# Mutating a nanobody against a Pseudomonadota RNA helicase

The target was an RNA helicase from Pseudomonadota, possibly a single domain of it: MNELDTVVDWMLIRLNQDTCLYQDDVIDYLIKANLEHLTAENAEGNQVLRDKVLAVFKQKTLDDVVWVQRGLYWRFRVLEDEPSRMARW

The starting binder was this nanobody (VHH): QVQLVESGGGMVQPGGSLRLSCAASGFTVKDSIMSWVRRAPGKGPEWVSTIFRAENSTSYAESVEGRFTISRDNAKNTLYLQMNSLKPEDTALYYCAKLNTPSSPDPDYYWGQGTQVTVSS

A model of the two together, with the target as the first chain:
Amino acid sequence: MNELDTVVDWMLIRLNQDTCLYQDDVIDYLIKANLEHLTAENAEGNQVLRDKVLAVFKQKTLDDVVWVQRGLYWRFRVLEDEPSRMARW
Amino acid sequence: QVQLVESGGGMVQPGGSLRLSCAASGFTVKDSIMSWVRRAPGKGPEWVSTIFRAENSTSYAESVEGRFTISRDNAKNTLYLQMNSLKPEDTALYYCAKLNTPSSPDPDYYWGQGTQVTVSS
Repeated sequence: MNELDTVVDWMLIRLNQDTCLYQDDVIDYLIKANLEHLTAENAEGNQVLRDKVLAVFKQKTLDDVVWVQRGLYWRFRVLEDEPSRMARW
Repeated sequence: QVQLVESGGGMVQPGGSLRLSCAASGFTVKDSIMSWVRRAPGKGPEWVSTIFRAENSTSYAESVEGRFTISRDNAKNTLYLQMNSLKPEDTALYYCAKLNTPSSPDPDYYWGQGTQVTVSS
């Protein structure tokens, strides 16, 4: 299992255990696991996950999981969500 | 009506194997996120494993990784949990759970009655 699969498996464990997954918690995990190279800085200078991590996470979860923009976390889709992986609230 | 009926539990020695089944009705297993959850004596619920709708997308709690395998048989509309290398710590009432998406403003789960697994020498 490569490091991307390892990180995404960890993300799925936390998502299933807590029913939500905060990006800051994933970043903290990566730093503690000496995997900080899987993070990047966005245009505002904030630390975020690299696109390659997000791509694997998307491949495993498809549209069953949404990114909640205002809370900076992922959760399971509900009926009221738009047909996308993005939610404001 | 959503119904989940677990079976396949029993008593087994450490190192043994069991396969749990969850017969589903009222919905299609392949179109749902399905999970196994267990409750050990005197403890709260513990998530065991989830199978997502995406092909080959499964997740396992660290305590069971490499020993348990979640799967489904879409023709039989049935979820399975293959449990190998069983340990006394695996003793629990095992529940099949279905994520309720179509009618809920928040995610919720339907649960079966559970099937007892007892691992002791």

The site combined target helix residues, including Leu12, Asn16 and Lys60, with the Leu62–Asp64 loop and Phe76 on a strand. At the start, the binder's framework Trp47 lay against target Ile13, Asn16 and Gln17. Its CDR2 reached across the site, while Ile33 in CDR1 and Leu99 in CDR3 met target Phe76.

Numbering runs sequentially along each chain, without an antibody scheme. All structures and all gains or losses in binding were computed, and none was checked by experiment. Each candidate was built on and compared with the reference, meaning the best design up to that point.

## Candidate 1: p.Thr50Asn

Predicted affinity decreased with p.Thr50Asn in CDR2, so the starting design remained the reference. Thr50 had rested against target Asn16 and hydrogen-bonded to it. Asparagine can also form hydrogen bonds, but this candidate could not be placed reliably on the target, leaving the cause unclear.

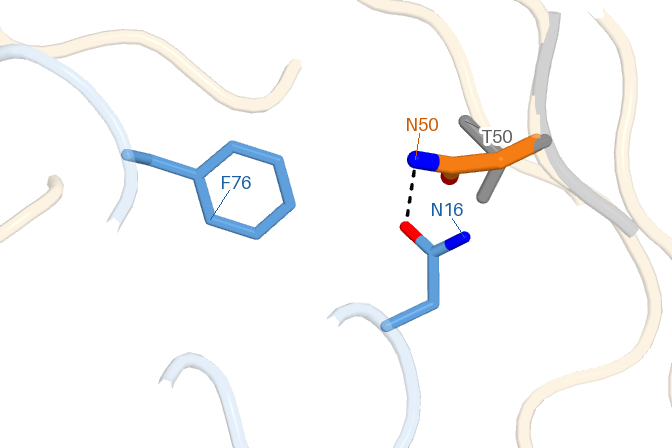
The p.Thr50Asn mutation, with the old side chain in gray, the new one in orange, and target Asn16 and Phe76 in blue. Only one of the repeated predictions is pictured each time, with dashes for its possible hydrogen bonds; the text follows the consensus of the predictions, so the two can differ.

## Candidate 2: p.Pro107Ile

In CDR3, p.Pro107Ile increased predicted affinity and was carried forward. Proline had made no consistent contact, whereas isoleucine grazed target Phe76 and Val78. A branched hydrocarbon plausibly suited that nonpolar patch, although releasing proline's backbone constraint may also have helped.

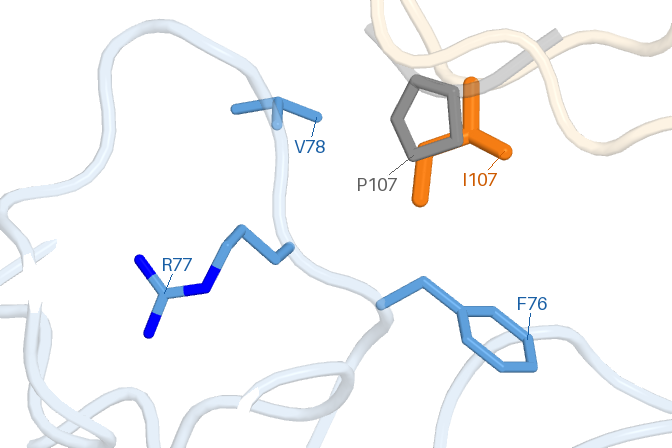
Binder p.Pro107Ile beside target Phe76, Arg77 and Val78.

## Candidate 3: p.Ser104Arg

With p.Ser104Arg in CDR3, the nanobody was more likely to bind, by the model, and became the reference. Ser104 had used its backbone to hydrogen-bond to target Glu80. Arginine kept that bond, lay against Val78 and Glu80, and added a salt bridge to the Glu80 carboxylate, a reasonable source of the gain. Binder Ala54 also picked up contact with target Lys60.

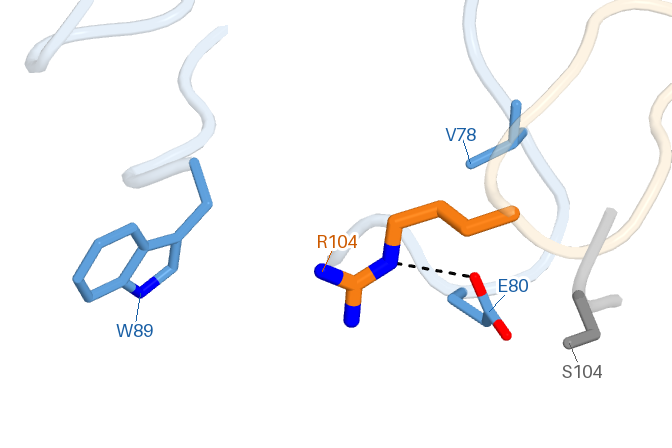
Target Val78, Glu80 and Trp89 around p.Ser104Arg.

## Candidate 4: p.Phe52Gln/p.Arg104His/p.Ile107Asp

The combination p.Phe52Gln/p.Arg104His/p.Ile107Asp sharply decreased predicted affinity and was dropped. In the reference, CDR2's Phe52 touched target Leu12, Arg104 paired with target Glu80, and Ile107 had settled against target Thr19 and Phe76. No dependable pose emerged for the candidate. Making two hydrophobic side chains polar while weakening a charge pair could explain the loss, but their shares could not be separated.

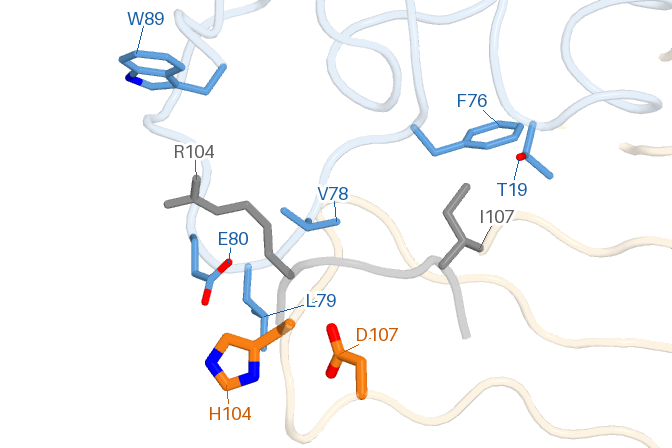
The p.Arg104His/p.Ile107Asp mutations overlaid on the earlier pose, near target Thr19, Phe76, Val78 and Glu80.

## Candidate 5: p.Phe52Met/p.Ser57Ile/p.Ser103Arg

By the model, p.Phe52Met/p.Ser57Ile/p.Ser103Arg made binding far less likely, and the reference stood. Phe52 had contacted target Leu12, Ser57 in CDR2 had hydrogen-bonded to the target's Lys60 backbone, and Ser103 in CDR3 had only brushed target Glu80. Losing the aromatic ring or crowding Lys60 might have hurt, but the new complex was too uncertain to tell.

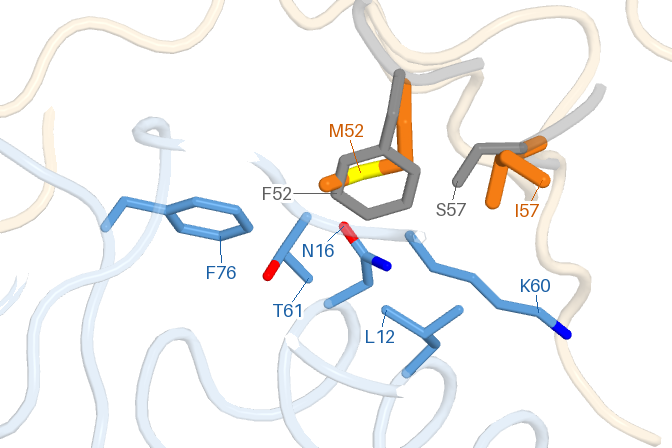
Binder p.Phe52Met/p.Ser57Ile with target Leu12, Asn16, Lys60, Thr61 and Phe76.

## Candidate 6: p.Ser57Ala

Predicted affinity was essentially unchanged by p.Ser57Ala, which was not adopted. Alanine still sat against target Lys60 but lacked the hydroxyl to bond with its backbone. That hydrogen bond apparently contributed little, perhaps because water could satisfy the same groups.

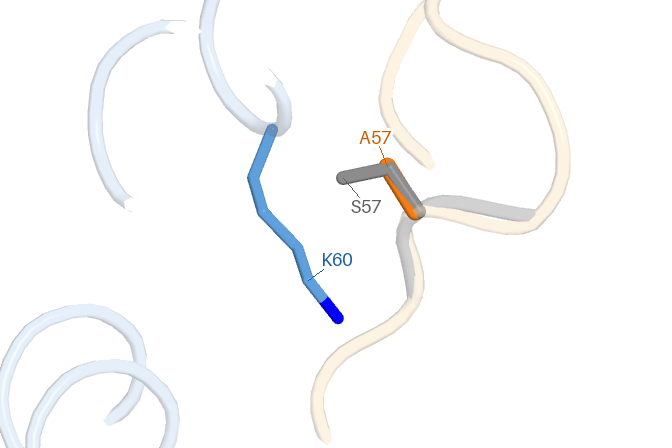
The p.Ser57Ala mutation next to target Lys60.

## Candidate 7: p.Tyr109Val

The CDR3 mutation p.Tyr109Val lowered predicted affinity and was left behind. Tyrosine had skimmed target Phe76, and valine found no regular partner. Although binder Phe52 gained contact with Phe76, Arg104 lost its salt bridge, backbone hydrogen bond and packing with target Glu80. This suggested that the tyrosine helped position the rest of CDR3.

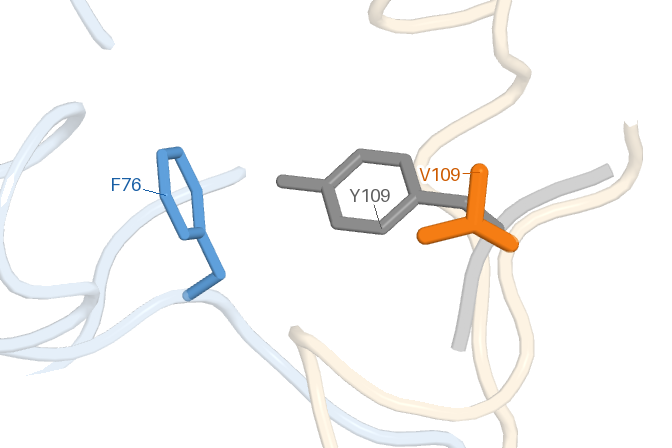
Binder p.Tyr109Val and target Phe76.

## Candidate 8: p.Ile33Val/p.Thr50Asn/p.Ala54Ser/p.Pro102Glu

Predicted affinity increased with p.Ile33Val/p.Thr50Asn/p.Ala54Ser/p.Pro102Glu, and all four mutations entered the reference. Val33 preserved isoleucine's contacts with target Asp64 and Phe76, and Asn50 met target Asn16 without threonine's hydrogen bond. Ser54 kept target Leu62 but not Lys60. Glu102 traded proline's backbone bond to target Leu79 for glancing contacts along Val78–Glu80.

Elsewhere, Phe52 gained packing against target Asp64 and Phe76, and Arg53 bonded to the target's Asp63 backbone, while Arg104 lost its packing and backbone bond with target Glu80. Since p.Thr50Asn alone had been unfavorable, its effect seemed to depend on context. The smaller Val33 may have let CDR2 settle differently, though no candidate isolated that change.

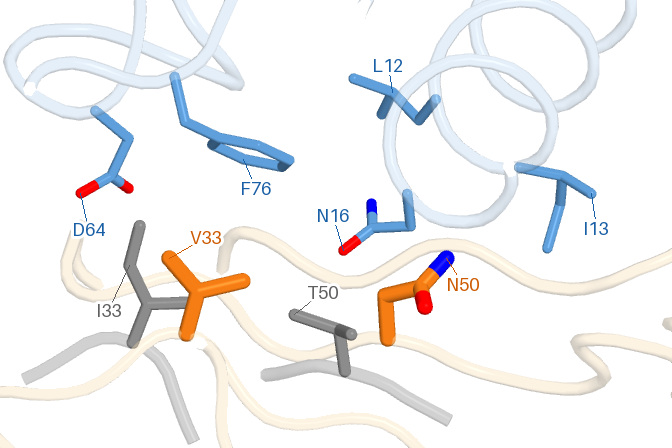
The p.Ile33Val/p.Thr50Asn mutations among target Leu12, Ile13, Asn16, Asp64 and Phe76.

## Candidate 9: p.Asn50Thr/p.Ser54Ala/p.Glu55Val/p.Arg104Pro

The set p.Asn50Thr/p.Ser54Ala/p.Glu55Val/p.Arg104Pro brought a large decrease in predicted affinity and was discarded. Thr50 regained its hydrogen bond to target Asn16, Ala54 stayed on target Leu62, and position 55 had no lasting contact before or after.

In the reference, Arg104 now lay against target Arg75, Val78 and Trp89, bonding to the Trp89 backbone despite the nearby positive charge. Proline replaced all this with packing against Glu80. The Val33 contact with target Phe76, the Phe52 contact with target Asp64 and the Arg53 bond to target Asp63 also vanished, so the damage appeared widespread.

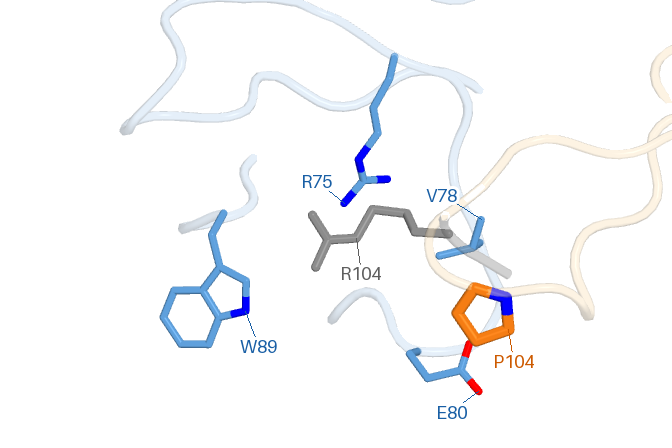
Target Arg75, Val78, Glu80 and Trp89 around p.Arg104Pro.

## Candidate 10: p.Ser32His

After p.Ser32His in CDR1, the nanobody was much less likely to bind, by the model, so serine stayed. Neither residue engaged the target consistently, and the contacts did not explain the result. The larger ring might have disturbed the loop carrying Val33.

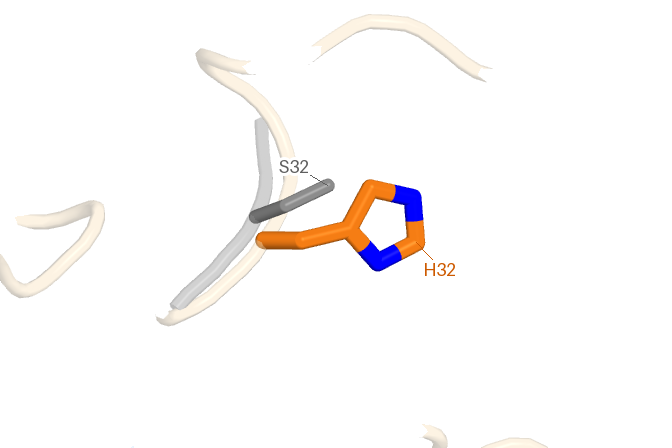
The p.Ser32His mutation, with no target residue near enough to draw.

## Candidate 11: p.Asn50Thr/p.Phe52Tyr/p.Ser54Gly

Combining p.Asn50Thr/p.Phe52Tyr/p.Ser54Gly in CDR2 decreased predicted affinity steeply, and none was kept. Phe52 had fitted against target Leu12, Asp64 and Phe76. Tyrosine instead hydrogen-bonded to target Asn16, as did binder Thr50 and Trp47, while Gly54 scarcely reached target Leu62.

Binder Val33 also lost target Phe76, Arg53 lost its bond to target Asp63, and framework Glu65 left target Met1. The added hydrogen bonds apparently could not repay the lost contacts, although tyrosine alone could not be blamed.

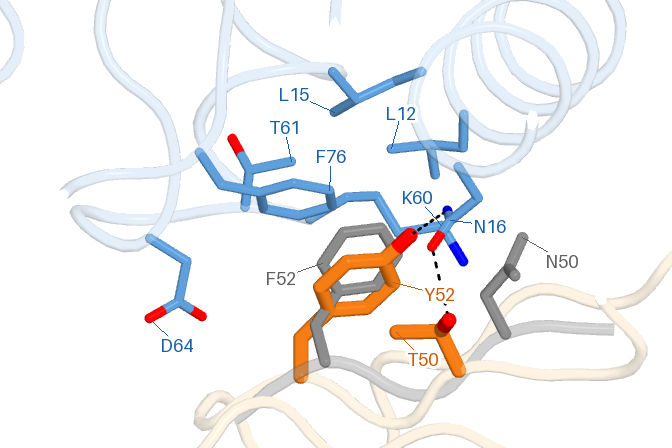
Binder p.Phe52Tyr/p.Asn50Thr with target residues including Leu12, Asn16, Asp64 and Phe76.

## Candidate 12: p.Ser35Gly/p.Ser54Met/p.Tyr109Gln

With p.Ser35Gly/p.Ser54Met/p.Tyr109Gln, modelled binding became far less likely, leaving the reference in place. Ser35 in CDR1 had lightly touched target Asn16, Ser54 had rested on target Leu62, and Tyr109 by then hydrogen-bonded to both the backbone and side chain of Asn16. Extra bulk at 54 or shorter reach at 109 could have mattered, but there was no trustworthy pose to check.

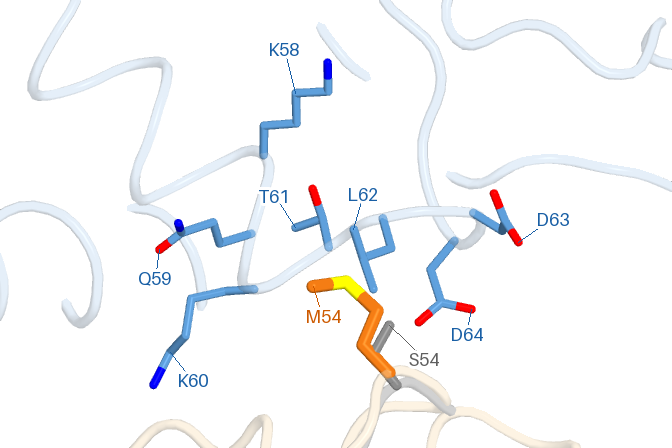
The p.Ser54Met mutation superimposed on the earlier pose, beside target Lys58 through Asp64.

## Candidate 13: p.Ser54Asp/p.Pro105Ser/p.Asp108Ser

The candidate carrying p.Ser54Asp/p.Pro105Ser/p.Asp108Ser showed increased predicted affinity and took over as the reference. Asp54 leaned on target Leu62 just as serine had, and CDR3 positions 105 and 108 lacked stable target contacts in either form. The contacts therefore offered no explanation, though loop shape or charge distribution may have played a part.

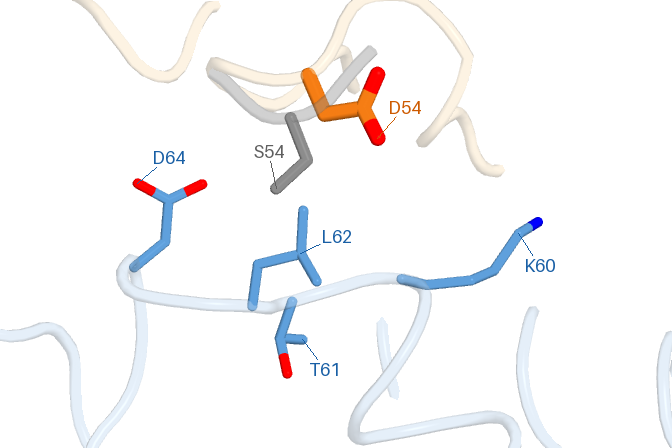
Binder p.Ser54Asp near target Lys60, Thr61, Leu62 and Asp64.

## Candidate 14: p.Asn50Thr

On its own, p.Asn50Thr greatly decreased predicted affinity, so Asn50 was retained. Threonine kept the contact with target Asn16 and added a hydrogen bond. However, binder Val33 lost target Phe76, Thr58 lost its backbone bond to target Lys60, and Ser59 came away from target Asp9. This reversed the preference seen in the starting design, and suggested that asparagine now supported a better fit across the surrounding interface.

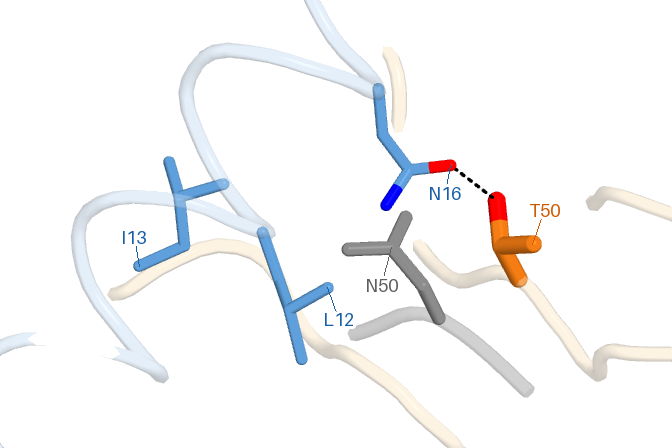
The p.Asn50Thr mutation facing target Leu12, Ile13 and Asn16.

## Candidate 15: p.Glu102Arg

The CDR3 charge reversal p.Glu102Arg left predicted affinity about level, and glutamate stayed. Glu102 had lain against target Leu79, whereas arginine only grazed Val78 and Leu79. Hydrogen bonds from Thr101 and Arg104 to the target backbone, at Leu79 and Trp89 respectively, also disappeared. Charge at 102 seemed to matter little, as might be expected beside uncharged partners.

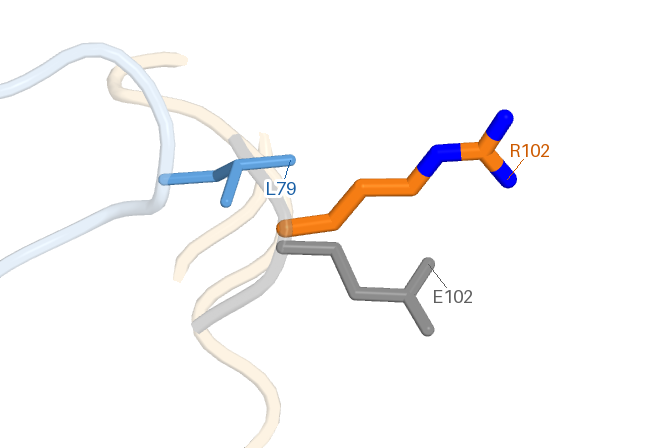
Binder p.Glu102Arg beside target Leu79.

## Candidate 16: p.Thr101Met

By the model, p.Thr101Met in CDR3 made the nanobody less likely to bind, and it was not kept. The main-chain hydrogen bond with target Leu79 survived, but threonine's packing against target Val78 did not. A short, branched side chain probably fitted there better than a long, flexible one.

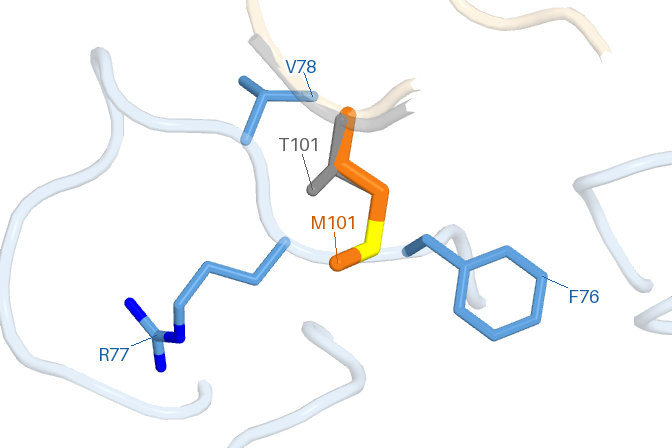
Target Phe76, Arg77 and Val78 alongside p.Thr101Met.

## Candidate 17: p.Thr101Ser/p.Arg104Gln/p.Tyr109His

For p.Thr101Ser/p.Arg104Gln/p.Tyr109His, predicted affinity fell a long way and the reference held. Ser101 bonded to the target's Arg77 backbone in place of threonine's contacts with Val78 and Leu79. Gln104 removed the like-charge pairing with target Arg75 and kept the bond to Trp89, but no longer packed against Trp89. His109 retained the bond to the target's Asn16 backbone while losing tyrosine's side-chain bond and packing there. Together, the smaller residues seemed to cover the surface less well.

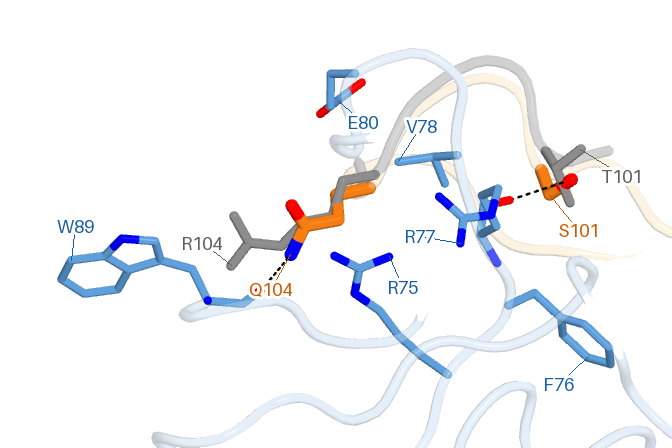
The p.Arg104Gln/p.Thr101Ser mutations with target Arg75 through Val78, Glu80 and Trp89.

## Candidate 18: p.Arg53Tyr

In CDR2, p.Arg53Tyr caused a large drop in predicted affinity and was rejected. Arg53 had engaged target Asp64 through a salt bridge, packing and a backbone hydrogen bond, and had also bonded to the Asp63 backbone. The tyrosine candidate had no convincing bound arrangement, consistent with this acidic loop favoring a positive partner.

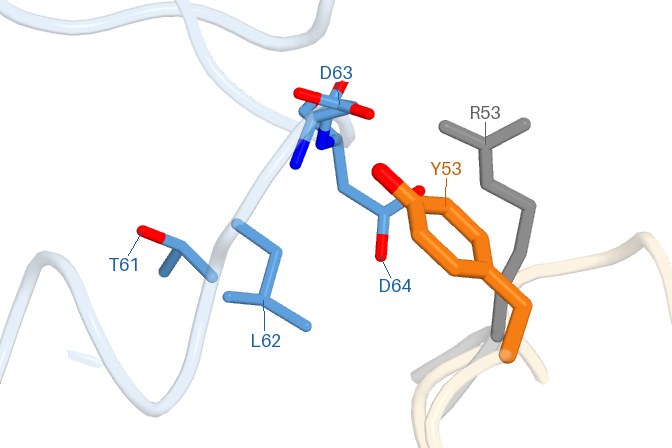
Binder p.Arg53Tyr laid onto the earlier pose, beside target Thr61 through Asp64.

## Candidate 19: p.Asn50Thr/p.Asp54Ala/p.Arg104Pro

The nanobody with p.Asn50Thr/p.Asp54Ala/p.Arg104Pro was far less likely to bind, by the model, and was set aside. Thr50 added its hydrogen bond to target Asn16, and Ala54 remained on target Leu62. Pro104 met target Val78 and Glu80 instead of Arg75 and Trp89. Binder Arg53 and Thr58 lost their bonds to target Asp63 and Lys60, and Val33 lost target Phe76, as in every return to Thr50. Because that reversion was so costly alone, proline's own effect remained unknown.

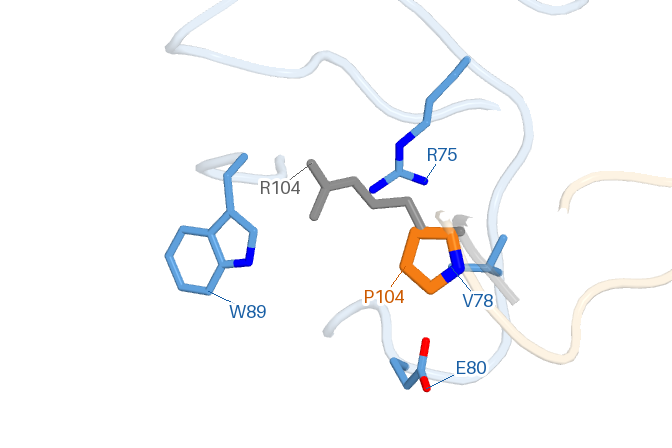
The p.Arg104Pro mutation among target Arg75, Val78, Glu80 and Trp89.

## The final design and what the target favored

Candidate 13 was the best overall, with much higher predicted affinity than the start and a confidently modelled interface. It carried p.Ile33Val/p.Thr50Asn/p.Ala54Asp/p.Pro102Glu/p.Ser104Arg/p.Pro105Ser/p.Pro107Ile/p.Asp108Ser.

Its sequence was: QVQLVESGGGMVQPGGSLRLSCAASGFTVKDSVMSWVRRAPGKGPEWVSNIFRDENSTSYAESVEGRFTISRDNAKNTLYLQMNSLKPEDTALYYCAKLNTESRSDISYYWGQGTQVTVSS

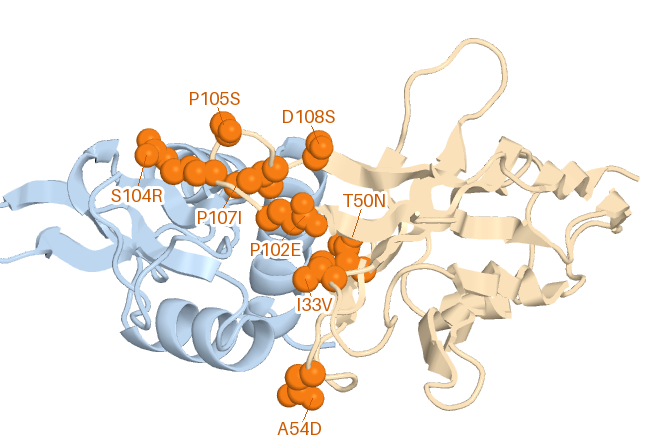
The whole final complex, with the target in pale blue, the binder in pale orange and side chains that differ from the start as orange spheres.

The predictions favored a hydrophobic center, with binder Val33, Phe52 and Leu99 around target Phe76, and Trp47 against the helix bearing Ile13 and Asn16. Trp47 and Leu99 were never varied, and Phe52 only in combinations. Beside this center, the model preferred a positive Arg53 at target Asp63 and Asp64. It also preferred Asn50 at target Asn16, but only in the later designs containing Val33.

In CDR3, the predictions favored compact Thr101 against target Val78, hydrophobic Ile107 against Thr19 and Val78, and Tyr109 reaching Asn16 with its hydroxyl. The long Arg104 first paired with target Glu80 and ended against Arg75 and Trp89. Position 102 tolerated either charge, 57 accepted alanine, and successive references held small residues at 54.

The changes to avoid, on these predictions, were histidine at 32, tyrosine at 53, methionine at 101, valine at 109, and a return to Thr50 in the final background. More broadly, the model favored keeping packing intact across the site over gaining a local hydrogen bond at its expense.